Q: Which surface of the target does this nanobody cover?

A: The target is an N-acetylmuramoyl-L-alanine amidase from Bacteroidales. The binder covers a patch of helices, strands and loops that mixes hydrophobic and charged side chains. None of these binders has been made or assayed, so structures and binding effects alike are predictions.

Q: Here is the target: MRTITLIIIHCSATPEGKSLSAEACRQDHILHRGFRDIGYHFYITRDGEIHRGRALEKIGAHCRNHNTHSIGVCYEGGLDANGKPKDTRTLEQKGALLALLRELKRQYPKALVVGHRDLNPMKGCPCFDAVKEYSQVISYQK

And here is the starting binder: QVQLVESGGGLVQVGGSLRLSCVVSGSTISNKAIGWYRQAPGKRREMVADILSESFPIYAGSVKGRFTISRDNAKKTSYLQMNNVKPEDTGVYYCRLELSGTYWGQGTQVTVSS

The two are predicted to dock like this:
Amino acid sequence: MRTITLIIIHCSATPEGKSLSAEACRQDHILHRGFRDIGYHFYITRDGEIHRGRALEKIGAHCRNHNTHSIGVCYEGGLDANGKPKDTRTLEQKGALLALLRELKRQYPKALVVGHRDLNPMKGCPCFDAVKEYSQVISYQK
Amino acid sequence: QVQLVESGGGLVQVGGSLRLSCVVSGSTISNKAIGWYRQAPGKRREMVADILSESFPIYAGSVKGRFTISRDNAKKTSYLQMNNVKPEDTGVYYCRLELSGTYWGQGTQVTVSS
Repeated sequence: MRTITLIIIHCSATPEGKSLSAEACRQDHILHRGFRDIGYHFYITRDGEIHRGRALEKIGAHCRNHNTHSIGVCYEGGLDANGKPKDTRTLEQKGALLALLRELKRQYPKALVVGHRDLNPMKGCPCFDAVKEYSQVISYQK
Repeated sequence: QVQLVESGGGLVQVGGSLRLSCVVSGSTISNKAIGWYRQAPGKRREMVADILSESFPIYAGSVKGRFTISRDNAKKTSYLQMNNVKPEDTGVYYCRLELSGTYWGQGTQVTVSS
């Protein structure tokens, strides 16, 4: 099993009013990025549905220099209708993200939750401050 | 050697129910992701339901509210309870276990007839 030190949050960079299904994301990664599969381990559509991407033991393709030791979690969205960065997470996506991250932190208690932009400052992704929002996940276990 | 064996498939009427079982030998399933995928003719194998680690079921939207995944670690078994089945649920159902690699069963056929 891979040693996981990071859980990295991404957005799909999909404008409001547009959709990108998990299968469409997978096809884009295979056909236009040359990946063998969707690059993320989890993809969360606007309705809050969690889709499995790559198996957790597989190295992802979502964050240069950090793929080998991380899990990639992507939500559908991240741009307003005009293509500008925006926290577009629906209520359902916020709930699904938090629930999934709590489960992943239970499995990988030493892993840090960060946004893609926290590791690549040229990125706006995931278009909200994931470090600040999820800083308390590991300190609350029921 | 790890082996996954699915059972419980068969013919079912629209609106009916089936329960699939996946028995794992050669490994524990405790703290491991175990789940169910399906493949219809001419389509790609897709996730139906998955339990991450010990508890945290996730479902494809097309089955949410109708299917329930569960696990029994003592019996090394995962179950998929399929209720209110629809024609689009027809396909071969595969059990998947995630250890240091991904393991698949040979599949069990589910056919929904009207």

With each chain numbered sequentially, is there any binding penalty from the binder edits D50S and R96Y?

A: Yes, a large predicted penalty. In the template, meaning the best design so far, binder D50 in CDR2 forms a salt bridge with target R52, while binder R96 in CDR3 sits near that same positive charge. The new design has no reliable pose, and the two edits' effects cannot be separated.

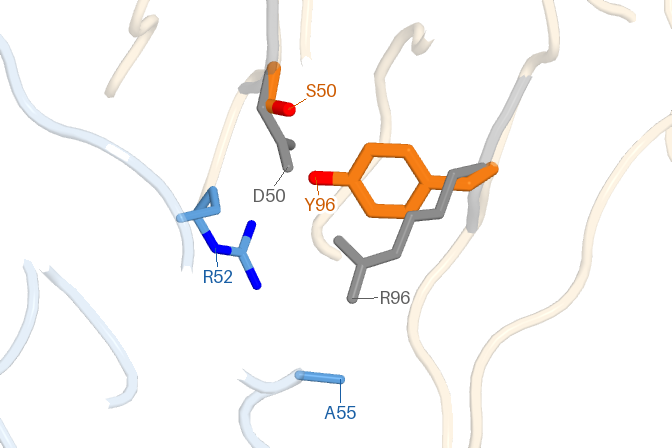
D50S and R96Y are laid onto the template's pose, with old side chains gray, new ones orange, and target R52 and A55 blue. Only one of the repeated predictions is pictured each time, with dashes for its possible hydrogen bonds; only those that persist from model to model count as bonds in the text.

Q: Does G101S make this a weaker binder?

A: No, a stronger one by prediction, and this design becomes the template. Neither glycine nor serine at this CDR3 position keeps steady contact with the target. Serine may restrict the loop's flexibility, but the contacts don't explain the gain.

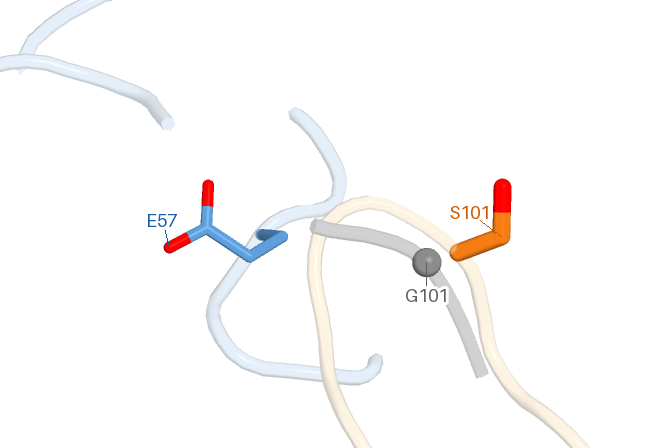
G101S is shown with target E57.

Q: Does the R96V design bind less well than the template?

A: Yes, it is predicted to bind far less well. Removing binder R96 from beside target R52 might seem to relieve repulsion, yet with valine no dependable pose emerges. The arginine may have a structural role that its target contacts don't reveal.

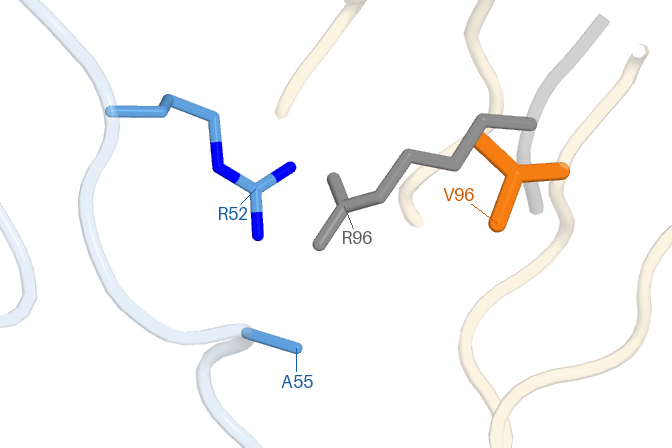
R96V is shown with target R52 and A55.

Q: How does F56L alter the interaction?

A: The modelled interaction is greatly diminished. Binder F56 in CDR2 rests against target I50, A99, L100 and E103. Leucine keeps the last three but loses I50, suggesting that it cannot span this largely hydrophobic patch as the ring does. New packing by binder I58 and E98 does not compensate.

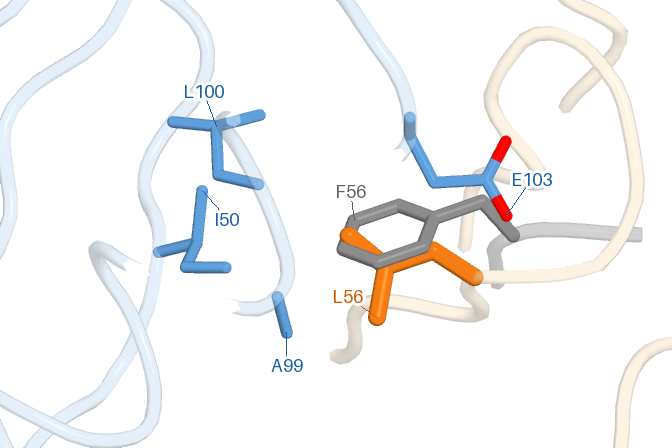
F56L is shown with target I50, A99, L100 and E103.

Q: Do F56G and S100R sacrifice binding strength?

A: Yes, much of the predicted strength is sacrificed, and the binder's placement becomes uncertain. Glycine removes the whole ring of binder F56, whereas binder S100 in CDR3 only grazes target E57. The lost ring is the likelier cause, though neither edit is isolated.

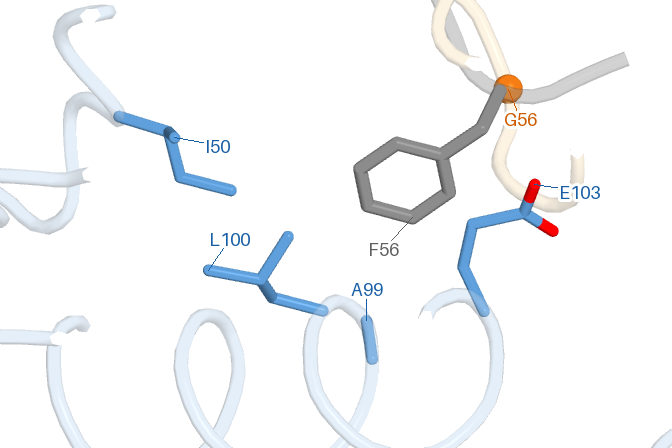
F56G is laid onto the template's pose beside target I50, A99, L100 and E103.

Q: Any binding penalty from L52S with I58W?

A: Yes, a heavy computed penalty. In the template's CDR2, L52 lies against target F42 and R52, and I58 against target I50. One hydrophobic side chain becomes small and polar, the other much bulkier, and either could account for the lack of a settled pose.

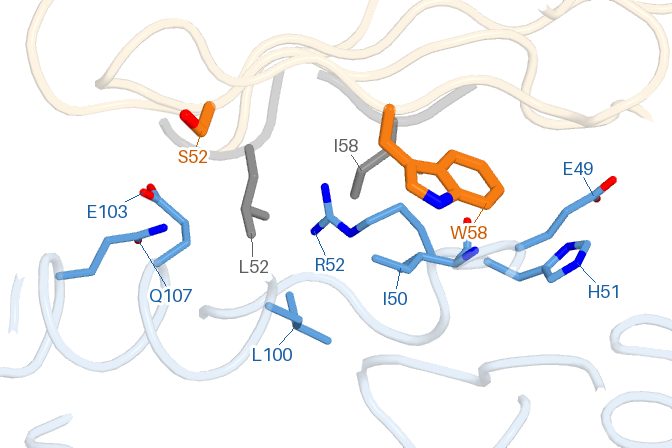
L52S and I58W are laid onto the template's pose beside target residues including I50, R52 and E103.

Q: Do F56Y and E98V make it a weaker binder?

A: Yes, far weaker in the prediction, with no trustworthy pose. Binder E98 in CDR3 makes a salt bridge to target R52, touches target A55 and hydrogen-bonds to the backbone of target L56. Valine's side chain can make neither polar link, while tyrosine adds a hydroxyl at a mostly hydrophobic patch. Both may contribute.

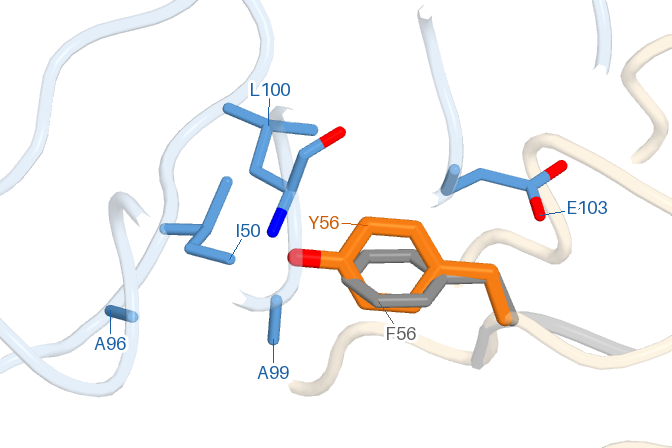
F56Y is laid onto the template's pose beside target I50, A96, A99, L100 and E103.

Q: Does the S53G design bind less well than the template?

A: No, it is predicted to bind better, and S53G joins G101S in the template. Binder S53 in CDR2 hydrogen-bonds to target E103 and R106 and leans on Q107; glycine only brushes them. Meanwhile binder T102 gains hydrogen bonds to target E57, although binder E98 also nears that like charge. Perhaps dropping the side chain lets the binder settle more favorably.

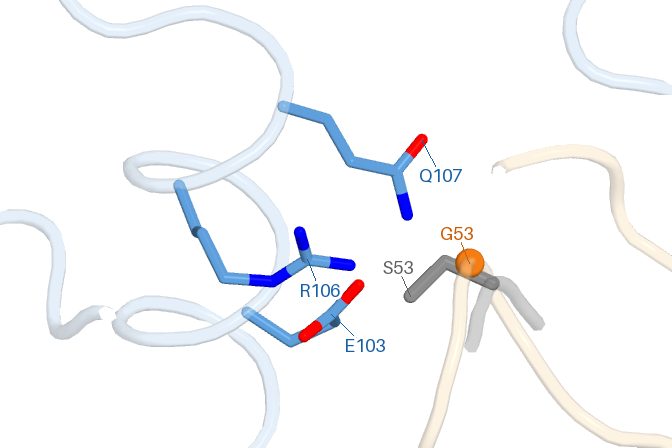
S53G is shown with target E103, R106 and Q107.

Q: What do F56L and I58T do to the interaction?

A: They sharply diminish the predicted interaction, leaving the pose unresolved. Binder F56 and I58 both contact target I50, so shrinking both plausibly undermines that packing. F56L is already costly alone, and threonine's share is unknown.

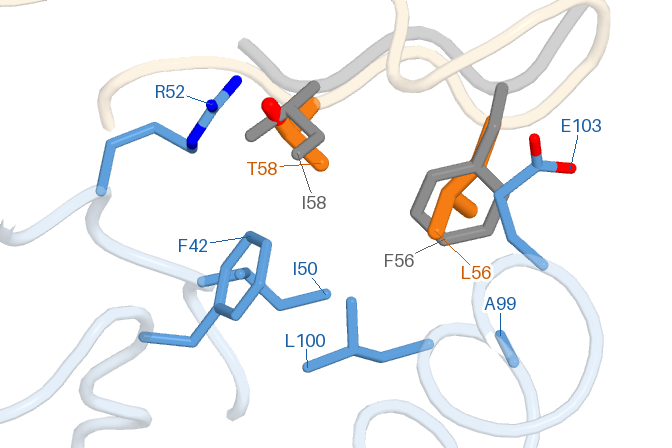
F56L and I58T are shown with target F42, I50, R52, A99, L100 and E103.

Q: Does L99E sacrifice binding strength?

A: No, computed strength is roughly preserved, and the template stays as it is. Leucine and glutamate at this CDR3 position both just skim target M1 and E57, which may be why the added charge matters little.

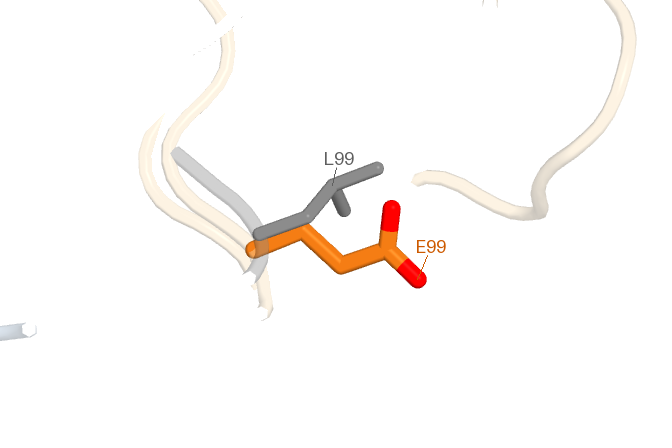
L99E is shown, with no target residue near enough to draw.

Q: Is there a binding penalty from D50N?

A: Yes, a large one is predicted. Asparagine is about the size of aspartate but neutral, so it cannot keep the salt bridge to target R52, and no reliable pose remains. This suggests that the charge itself matters at binder position 50.

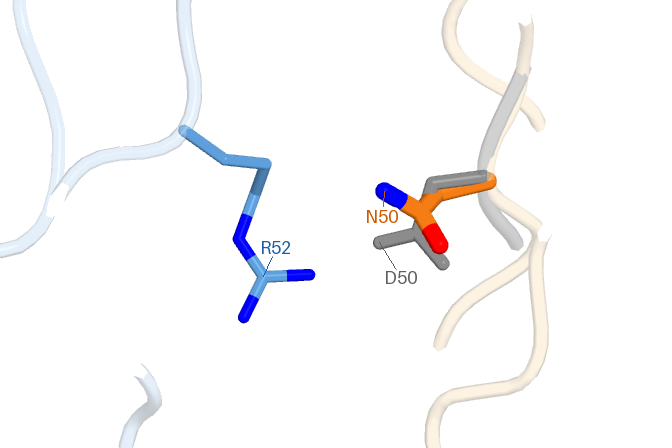
D50N is laid onto the template's pose beside target R52.

Q: Does I58G weaken the binder?

A: Yes, it is expected to be much weaker. Glycine has no side chain to replace the contact of binder I58 with target I50, and the pose becomes uncertain. Lost hydrophobic packing is a likely reason, perhaps along with a looser backbone.

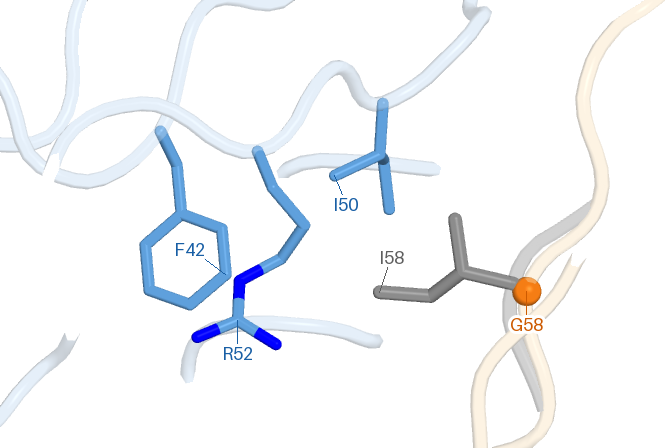
I58G is laid onto the template's pose beside target F42, I50 and R52.

Q: Does the R96E design bind less well than the template?

A: Yes, less well by prediction, though the drop is not as severe as with valine. Glutamate could in principle pair with target R52, but it forms no lasting target contact. Removing the like charge again fails to help, for reasons the contacts leave open.

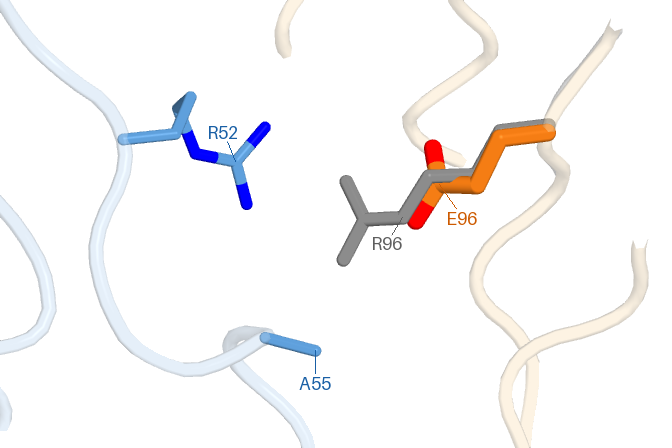
R96E is shown with target R52 and A55.

Q: How do S30D and P57L alter the interaction?

A: The modelled interaction is enhanced, and both edits enter the template. Neither binder position 30 in CDR1 nor 57 in CDR2 holds a steady target contact, before or after. Replacing proline between binder F56 and I58 might help seat them, but that is conjecture, and neither edit can take the credit alone.

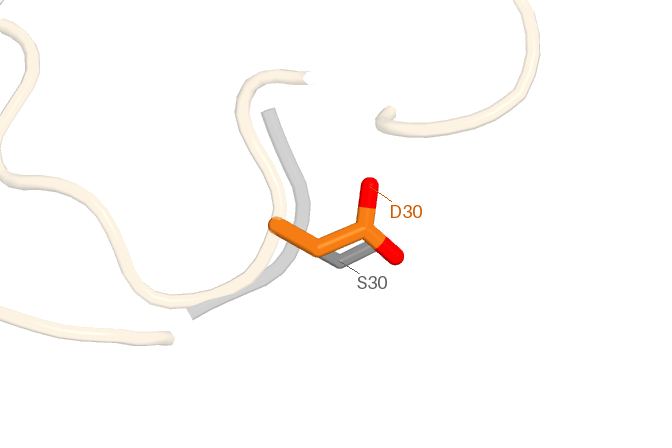
S30D is shown, with no target residue near enough to draw.

Q: Do F56A and T102F cost binding strength?

A: Yes, a great deal of predicted strength. Of the four target contacts of binder F56, alanine keeps only E103. The pose shifts, and binder I58 loses target I50. In CDR3, F102 presses on target A55, which threonine only grazes. The loss fits the other position 56 designs, though T102F may contribute.

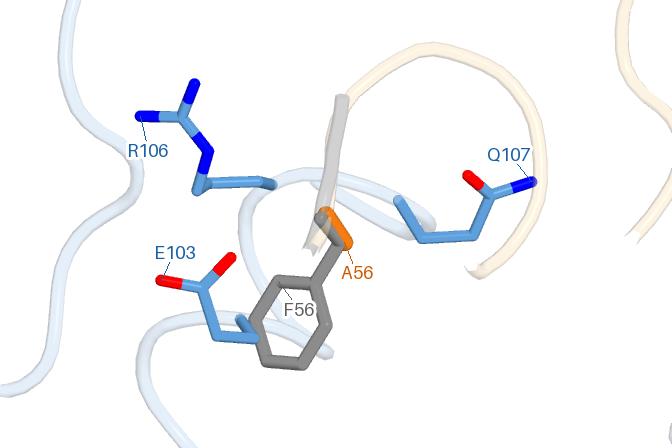
F56A is shown with target E103, R106 and Q107, the old binder laid onto the new pose.

Q: Any binding penalty from E98D with L99K?

A: Yes, a steep computed penalty. Binder D98 retains the salt bridge to target R52 and the contact with A55, but loses the hydrogen bond to the target's L56 backbone, probably because it is one carbon shorter. Binder K99 only brushes target A55 and E57, yet it cannot be ruled out as a cause.

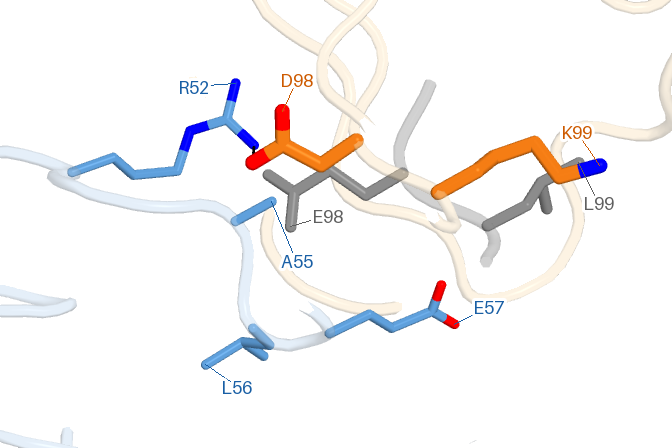
E98D and L99K are shown with target R52, A55, L56 and E57.

Q: Does L52S alone make a weaker binder?

A: Yes, a far weaker one is predicted. In the current template, binder L52 nestles against target F42 and E103. Serine instead hydrogen-bonds to target R52, in a different pose. A small polar group seems a poor substitute for leucine's hydrophobic bulk.

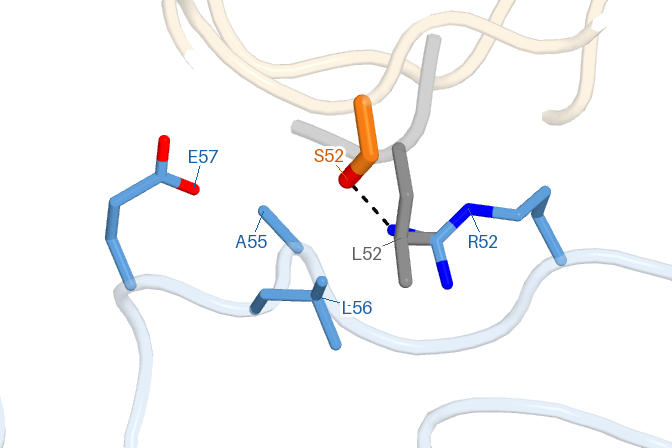
L52S is shown with target R52, A55, L56 and E57, the old binder laid onto the new pose.

Q: Does the design with G53S and L99K bind less well than the template?

A: Yes, much less well in the prediction. The restored binder S53 hydrogen-bonds to target E103, while binder position 99 trades a faint contact with target E57 for one with M1. The result agrees with the earlier preference for glycine, but lysine may share the responsibility.

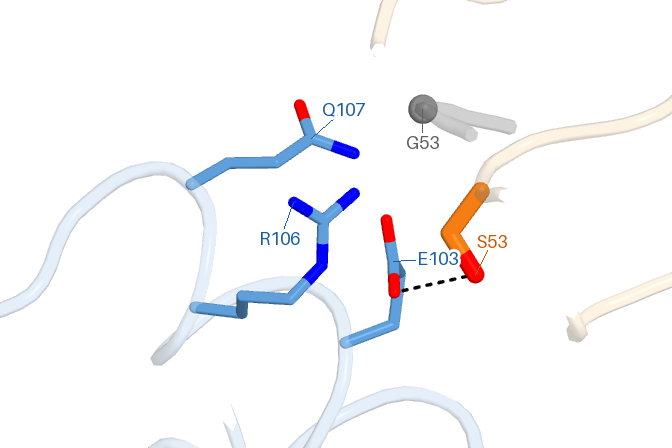
G53S is shown with target E103, R106 and Q107.

Q: Which design comes out best overall?

A: The one carrying S30D, S53G, P57L and G101S. It has a confidently modelled interface and is predicted to bind far better than the start.

Its sequence is: QVQLVESGGGLVQVGGSLRLSCVVSGSTIDNKAIGWYRQAPGKRREMVADILGESFLIYAGSVKGRFTISRDNAKKTSYLQMNNVKPEDTGVYYCRLELSSTYWGQGTQVTVSS

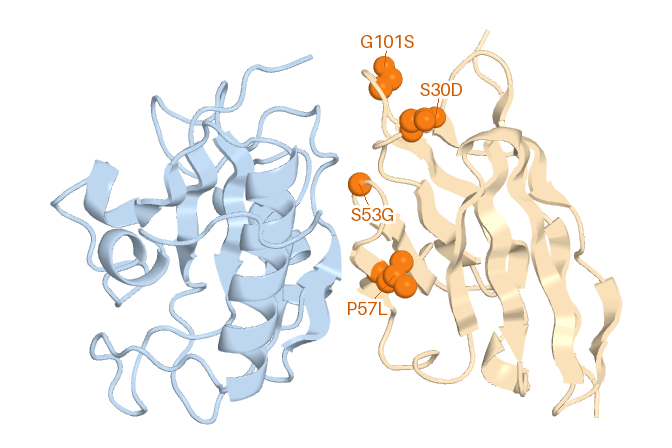
The whole final complex shows the target in pale blue and the binder in pale orange, with side chains that differ from the start as orange spheres.

Q: What does this target want from a binder?

A: The predictions favor two acidic side chains around target R52: binder D50, and E98, which also reaches the backbone of target L56. They favor hydrophobic packing from CDR2, with L52 against target F42, I58 against target I50, and the F56 ring spanning target I50, A99, L100 and E103.

On the binder they also prefer G53, S101 and the D30 and L57 pair, although these make little or no direct contact. They argue against neutralizing binder D50, shrinking its L52, F56 or I58, or replacing its R96 merely because it sits near another positive charge.